Substitutions in a minibinder against CheW

The target is the CheW protein from Methanomicrobiales, or possibly one domain of it: MTVIDIVEFEINNERYALDIGLTREIVEMIPITPVPRAPPYIAGIINLRGEITNIINLNNILGLPEKSAEDIEEHKIIVLVPEAAEGSIVGIIVDAVHSVLQIPEKNIEKVSGGLSSEAYVKGIIKIEDKDTENLDTEKGRQKRLIIWLDISQLLQDLLASAR

The starting design is a 72-residue minibinder: QKELNKEELKKLIKKARKLLRKYSPEFDEKEYKTYEVTLEIYLYHLKKGPASEKDFKYRREFIERFLERFEQ

Here is the predicted structure of the unmutated complex.
Amino acid sequence: MTVIDIVEFEINNERYALDIGLTREIVEMIPITPVPRAPPYIAGIINLRGEITNIINLNNILGLPEKSAEDIEEHKIIVLVPEAAEGSIVGIIVDAVHSVLQIPEKNIEKVSGGLSSEAYVKGIIKIEDKDTENLDTEKGRQKRLIIWLDISQLLQDLLASAR
Amino acid sequence: QKELNKEELKKLIKKARKLLRKYSPEFDEKEYKTYEVTLEIYLYHLKKGPASEKDFKYRREFIERFLERFEQ
């Protein structure tokens, strides 16, 4: 019945998604201005066409290894709509962006209990790669798991703790 | 007038998508995907409801800078 539209991206070789309606655009990495005494998850700010955009590094918050400085130029910034961050303009650093997908709810396994709120995960998206028959040299079909992030909850918690 | 209606923005997006595809060998894979995803995001928002004039300006400026790569 219902589909969700998501932007698929990658951090530390894992696939993630967030709702496309929360995204504004994808920009190439540009130099980030550090903010003195900012929390560790604040990479800094950038000036995006005259708008100050707060840049967040999700690795620490998600319990992932720190990003390598050698690869930073290849990273991208997903800029979120102000509604995702209570009116603030926020960008998140990702290793790569992959695609926009429309996912039927039946392909989503919801994460139950308190673990979903602590992990900032709305569910797990399961995609069969049968539509990409030429991907493979053999039989070719693999399931791809994509972690559907609750980016709104994550940002809300960050804003609350920064007070 | 600086106002860009939805139809004009849609045409700019379509033009940008055509050029992106036509010149795809000149983009590395990550750069190509960045533009491709951004244009899909713009189409999504255009279909789902009115955009603010600020959002129209942002999207127009992005597309115009992209198109400038092919005018020179």

The site on CheW combines hydrophobic residues (Val7, Ile20, Ile26, Val97, Val100) with charged ones (Asp5, Arg24, Glu25, Arg49, Glu51). The binder lays helix 2 across this surface, while helix 3 meets CheW's Arg24, Arg49 and Glu51. Every structure and binding effect here is computed rather than measured. Each mutant is made from and compared with the template, the best design so far, which is initially the starting design. Substitutions always refer to the binder.

Is K30A+K33Y+Y44M+E61N deleterious to CheW binding?

Prediction: Yes, severely. In the template's helix 2, Lys30 forms a salt bridge with CheW's Glu74, Lys33 rests on CheW's His98, and Tyr44 covers CheW's Asp5, Ile20 and Gly21. Binder Glu61, in helix 3, only grazes the target. The mutant cannot be placed reliably on CheW, and no single substitution can be blamed.

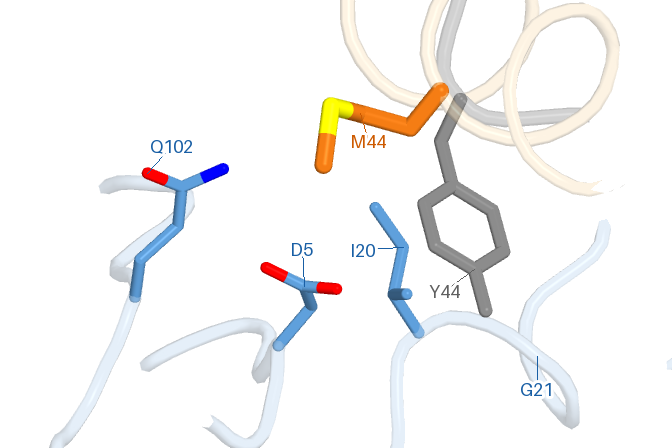
Y44M near CheW's Asp5, Ile20, Gly21 and Gln102, with the old side chain in gray, the new one in orange and target residues in blue. In every panel, a dashed line is a polar contact in that particular model; only those that persist from model to model count as bonds in the text.

What consequence does Y44K have for target engagement?

Prediction: Probably weaker engagement. Binder Lys44 still touches CheW's Asp5 and Ile20, and adds a salt bridge to Asp5, but leaves Gly21. Hydrogen bonds appear elsewhere, while binder Val37 loses target Ser99. The new polar contacts apparently cannot replace a broad ring lying over the surface.

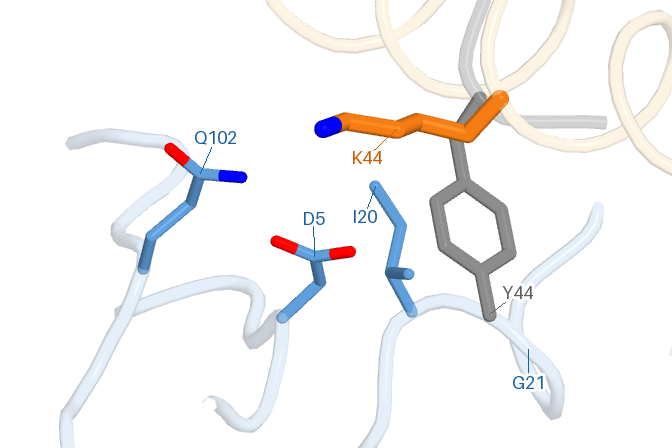
Y44K beside CheW's Asp5, Ile20, Gly21 and Gln102.

What is the likely effect of T34Q+T38D+I41P+E61M?

Prediction: Likely a large loss in binding, with no dependable bound structure. The template's Thr34 and Thr38 both meet CheW's Ile26, and its Ile41 nestles among CheW's Val7, Ile20, Thr23, Arg24 and Ile26. Proline could distort helix 2, and Asp38 could repel target Glu25, although neither effect is tested alone.

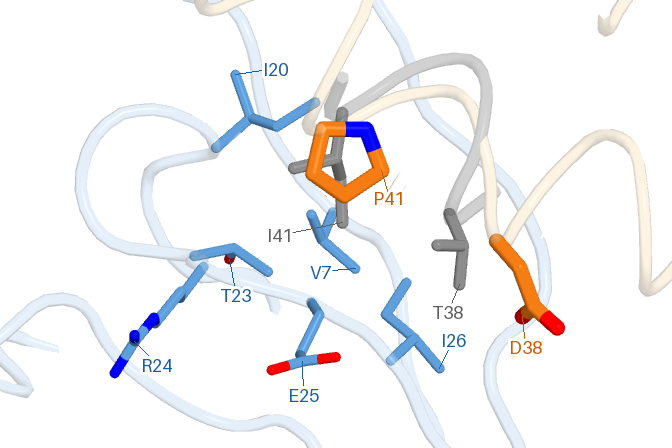
I41P and T38D with CheW's Val7, Ile20 and Thr23 through Ile26.

Which way does affinity for CheW move with Y44M alone?

Prediction: Downward. Binder Met44 keeps target Asp5 and Ile20 and reaches Gln102, but gives up Gly21. Elsewhere, hydrogen bonds form and the salt bridge from binder Asp55 to target Arg24 disappears. A flexible hydrophobic chain seems a poor substitute for the flat ring.

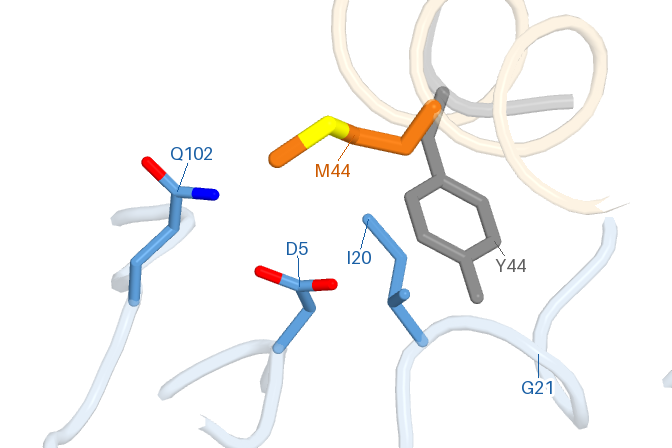
Y44M among CheW's Asp5, Ile20, Gly21 and Gln102.

Is K33Y+T38Y+Y42R+Y44F worth synthesizing if the goal is tighter binding?

Prediction: No, it probably binds far worse. These helix 2 substitutions alter side chains that meet CheW at His98, Glu25 and the patch around Ile20, along with binder Tyr42, which only skims target Arg24 and Glu25. No convincing complex emerges, so the contacts cannot show which change does the harm.

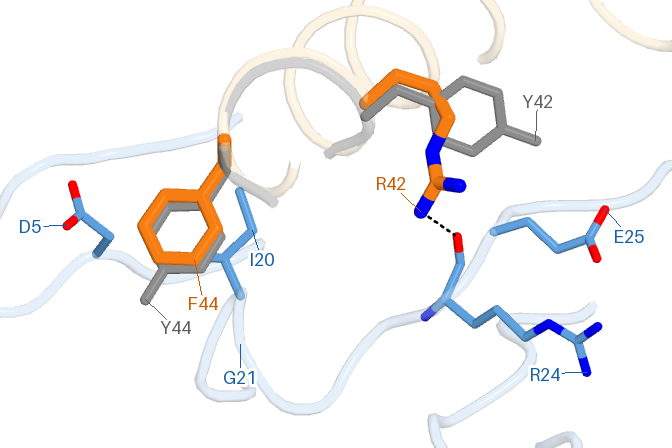
Y44F and Y42R with CheW's Asp5, Ile20, Gly21, Arg24 and Glu25.

Does K33E+T34I+E40D+D55N harm binding?

Prediction: Yes, greatly. D55N removes the charge that pairs with CheW's Arg24, and E40D shortens a side chain lying against its Val100. The other substitutions affect contacts with target His98 and Ile26. Any of these could contribute, and the mutant's position on CheW is unresolved.

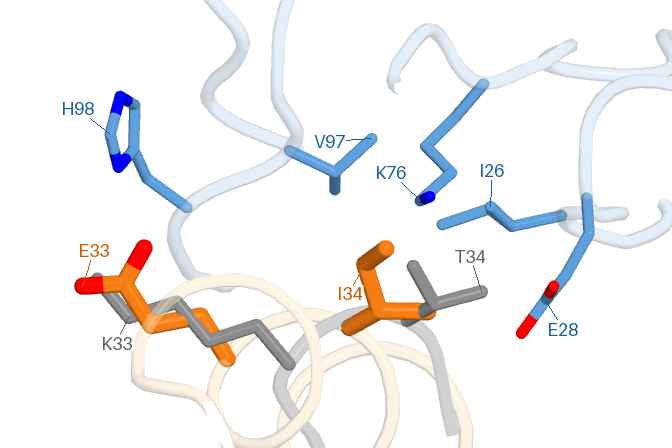
T34I and K33E with CheW's Ile26, Glu28, Lys76, Val97 and His98.

How should K30E+E31K+I41Y+Y58Q affect target engagement?

Prediction: Probably much weaker engagement, without a settled binding mode. Binder Tyr41 may be too bulky for the space between CheW's Val7, Ile20 and Ile26. However, K30E also reverses the charge facing target Glu74, and Y58Q removes a ring from target Arg24 and Arg49, so the cause remains open.

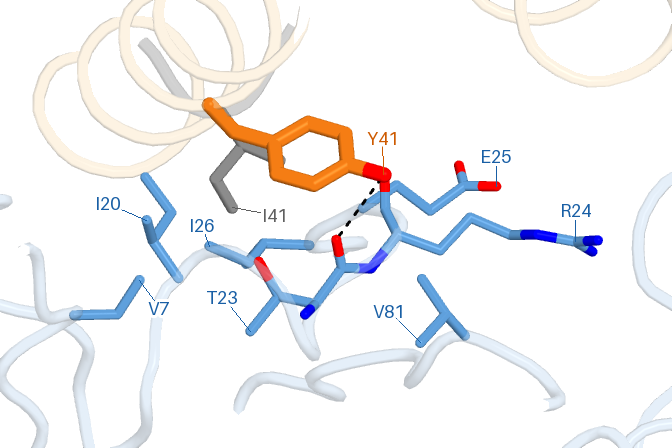
I41Y amid CheW's Val7, Ile20, Thr23 through Ile26, and Val81.

What is Y44L likely to do?

Prediction: Likely weaken binding. Binder Leu44 touches only CheW's Ile20, leaving Asp5 and Gly21, and the neighboring binder His45 also loses Gly21. Gains elsewhere, including a salt bridge from binder Lys48 to target Asp5, do not make up the difference. Hydrophobicity alone appears insufficient at position 44.

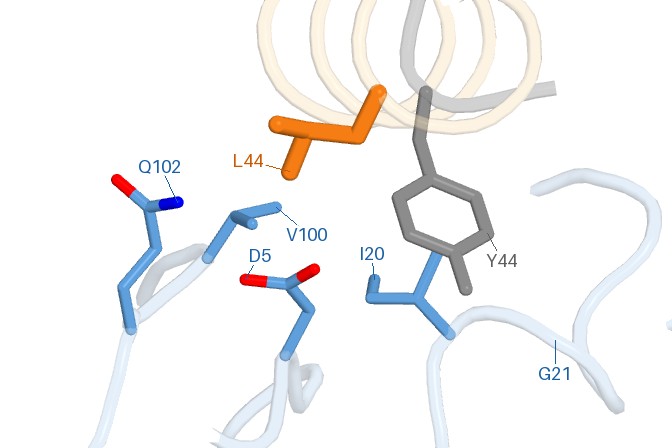
Y44L with CheW's Asp5, Ile20, Gly21, Val100 and Gln102.

In which direction does I41H move affinity?

Prediction: Sharply downward. This substitution alone leaves the binder without a trustworthy placement. The template's Ile41 sits in the middle of the interface against CheW's Val7, Ile20 and Ile26. Those nonpolar side chains presumably suit a branched aliphatic partner far better than a polar ring that needs hydrogen bonds.

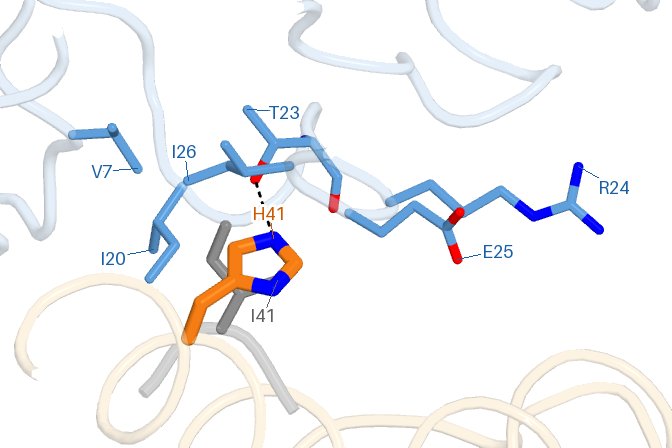
I41H amid CheW's Val7, Ile20 and Thr23 through Ile26.

Is E31R+V37A+E40D+Y44R worth making for tighter binding?

Prediction: No, it probably binds much worse. V37A trims a side chain that meets CheW's Ile26, Val97 and Ser99, E40D shortens the reach toward its Val100, and Y44R removes the ring over its Gly21. Binder Glu31 is peripheral. Lost packing along helix 2 is a plausible cause, but there is no reliable complex to confirm it.

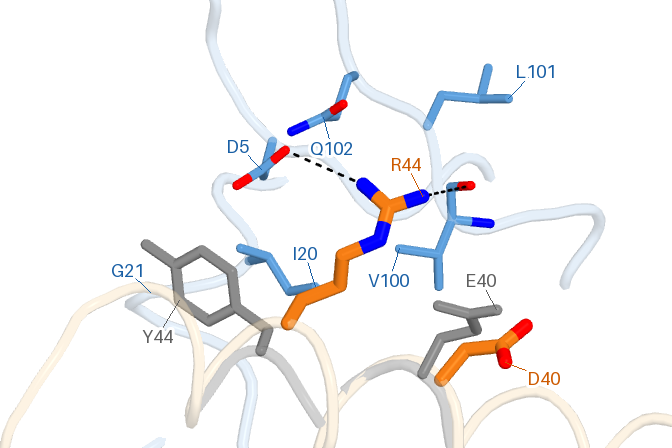
Y44R and E40D with CheW's Asp5, Ile20, Gly21 and Val100 through Gln102.

Is Y44F by itself deleterious to binding?

Prediction: No, it is about neutral. Binder Phe44 covers CheW's Asp5, Ile20 and Gly21 just as tyrosine does. Lysine, methionine and leucine all lose Gly21 and fare worse, which suggests that the aromatic ring matters and the hydroxyl is dispensable. Glycine has no side chain, so a flat ring can lie close to its backbone. The template keeps Tyr44.

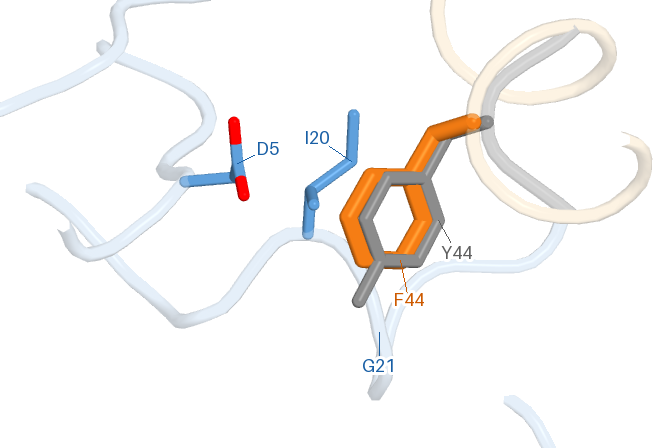
Y44F beside CheW's Asp5, Ile20 and Gly21.

What does K33D+T38I+I41R+Y42F mean for target engagement?

Prediction: Probably far weaker engagement, with no credible docked arrangement. I41R directs a long, charged side chain toward CheW's Val7, Ile20 and Ile26. Burying that charge would be costly, in keeping with I41H, though the accompanying helix 2 substitutions may also contribute.

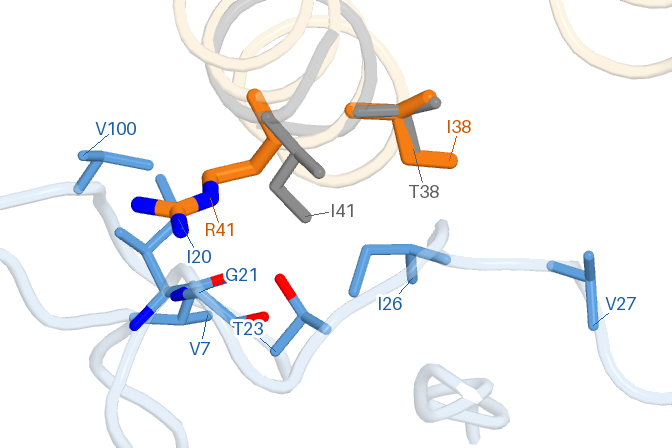
I41R and T38I, laid onto the template's pose, with CheW's Val7, Ile20, Gly21, Thr23, Ile26, Val27 and Val100.

What is the likely effect of T38R?

Prediction: Likely a large gain in binding. Binder Thr38, in helix 2, touches CheW's Glu25 and hydrogen-bonds to the backbone of its Ile26. Arg38 retains a bond to that backbone, lies against Ile26 and forms a salt bridge with Glu25. Arginine seems to fit because it offers a positive tip to the acid and a long stem to the hydrophobic neighbor.

Other contacts shift too. Binder Thr34 moves from target Ile26 to Lys76 and Val97, binder Lys54 bonds to the backbone of target Arg49, and binder Ile41 loses target Thr23 and Arg24. This mutant becomes the template.

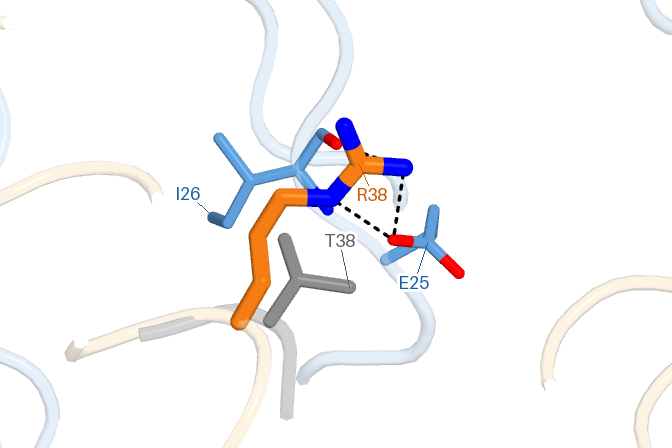
T38R beside CheW's Glu25 and Ile26.

Which way does affinity move with Y58H?

Prediction: It stays about where it is. In the current template, Tyr58 of helix 3 rests against CheW's Glu25 and Arg49. His58 leaves Glu25 but stays on Arg49 and hydrogen-bonds to it, perhaps an even trade. The template keeps Tyr58.

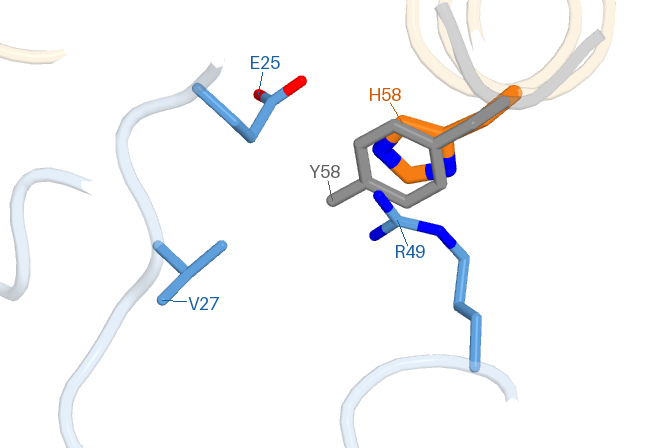
Y58H with CheW's Glu25, Val27 and Arg49.

Does K33R+I41R+K54R+R59K merit synthesis as a tighter binder?

Prediction: No, it probably binds far worse, and its placement is uncertain. The lysine and arginine exchanges preserve charge, though they could disturb hydrogen bonds to CheW's His98, Arg49 and Arg24. I41R again points a charge at the hydrophobic patch, making it the leading suspect without isolating it.

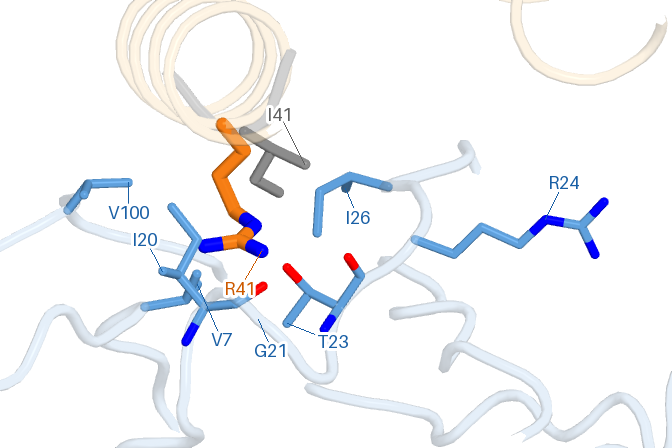
I41R, laid onto the template's pose, with CheW's Val7, Ile20, Gly21, Thr23, Arg24, Ile26 and Val100.

Is K33N+L39F+H45R+A51V deleterious to binding?

Prediction: No, it is advantageous. Binder His45, in helix 2, touches CheW's Gly21 and hydrogen-bonds to the backbone of its Thr23, whereas Arg45 bonds to the backbone of both. Binder Asn33 stays against target His98 but lacks the lysine's hydrogen bond. The binder's Phe39 in helix 2 and Val51 in a loop, like their predecessors, make no lasting contact with CheW.

In helix 3, Arg59 gains a salt bridge to target Glu25 while approaching the like-charged target Arg24, and binder Lys54 loses its packing against target Glu51. Arg45 offers the most direct explanation, but the credit belongs to the set. All four substitutions join T38R in the template.

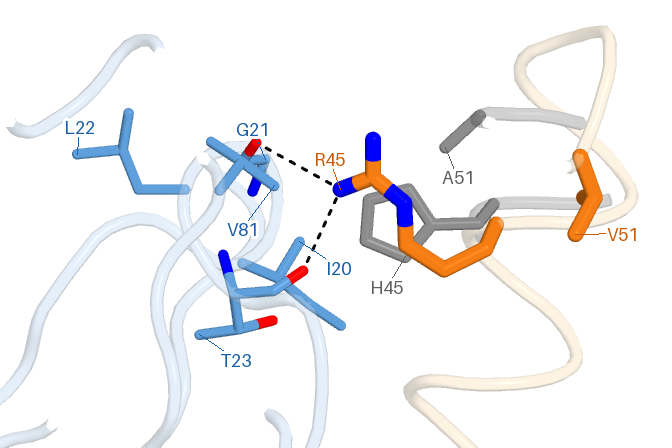
H45R and A51V with CheW's Ile20 through Thr23 and Val81.

What consequence does N33E have for target engagement?

Prediction: Probably no change. Binder Glu33 remains against CheW's His98 and adds a hydrogen bond to it. Near the edge of the interface, where water can compete, such a bond may be worth little. The template keeps Asn33.

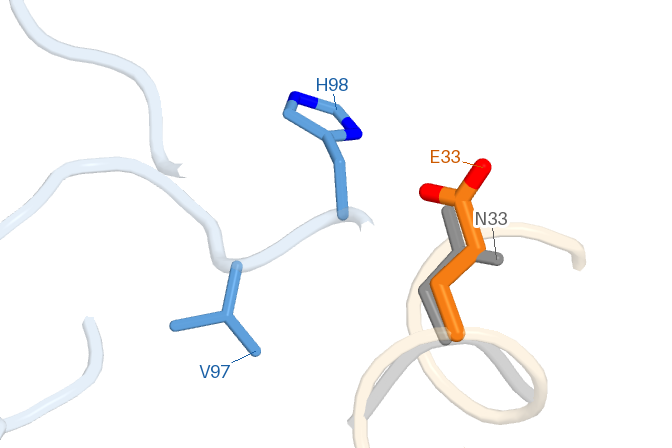
N33E beside CheW's Val97 and His98.

What is the likely effect of Y58H on this updated template?

Prediction: Likely no real change. Binder His58 again exchanges contact with CheW's Glu25 for a hydrogen bond to its Arg49, while still lying against that arginine. Either ring appears adequate, and Tyr58 stays.

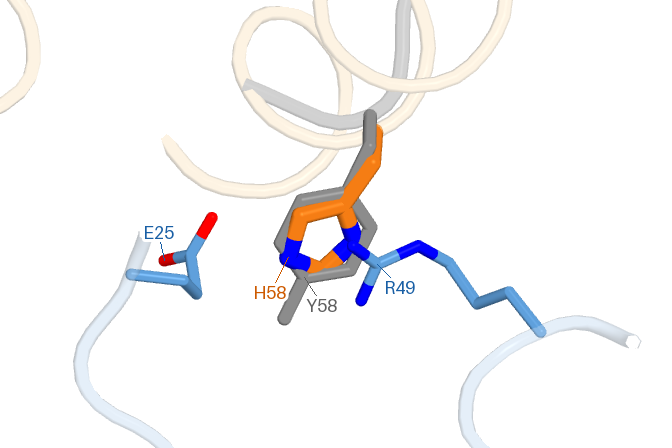
Y58H beside CheW's Glu25 and Arg49.

The best design overall carries K33N+T38R+L39F+H45R+A51V. It has a confidently modelled interface and is predicted to bind far better than the starting design. Its sequence is: QKELNKEELKKLIKKARKLLRKYSPEFDEKEYNTYEVRFEIYLYRLKKGPVSEKDFKYRREFIERFLERFEQ

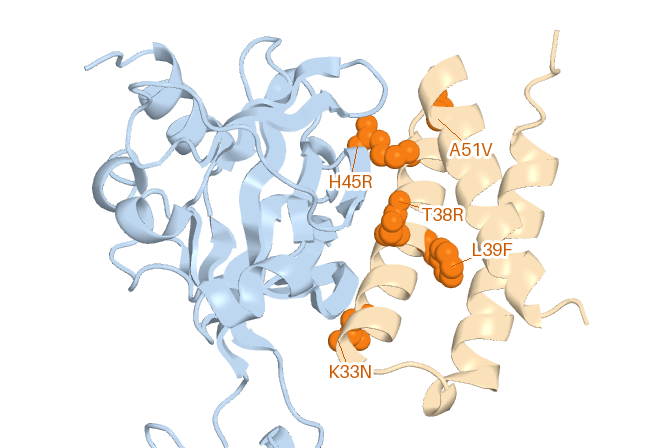
The whole final complex, with CheW in pale blue, the binder in pale orange and the side chains that differ from the start as orange spheres.

The predictions favor a binder whose helix 2 presents a hydrophobic center to CheW. Keep Ile41 against the target's Val7, Ile20 and Ile26, and an aromatic ring, tyrosine or phenylalanine, at position 44 over the target's Ile20 and Gly21. Binder Val37 extends this surface toward target Val97 and Val100, although it is never varied alone.

Around that center, they favor long polar side chains that reach CheW's charges and backbone. The clearest case is binder Arg38 at target Glu25 and Ile26. Binder Arg45, at the backbone of target Gly21 and Thr23, is supported only as part of a group. In helix 3, the final model pairs Lys54 with target Glu51, Asp55 with target Arg24 and Arg49, and Arg59 with target Glu25, though their separate contributions are untested. Binder position 33 accepts asparagine or glutamate, and position 58 tyrosine or histidine.

The predictions disfavor nonaromatic side chains at binder position 44, even one that adds a salt bridge. They also argue against polar, charged, bulky or helix-breaking replacements for Ile41: histidine alone causes a large predicted loss, and every combination containing proline, tyrosine or arginine there does likewise.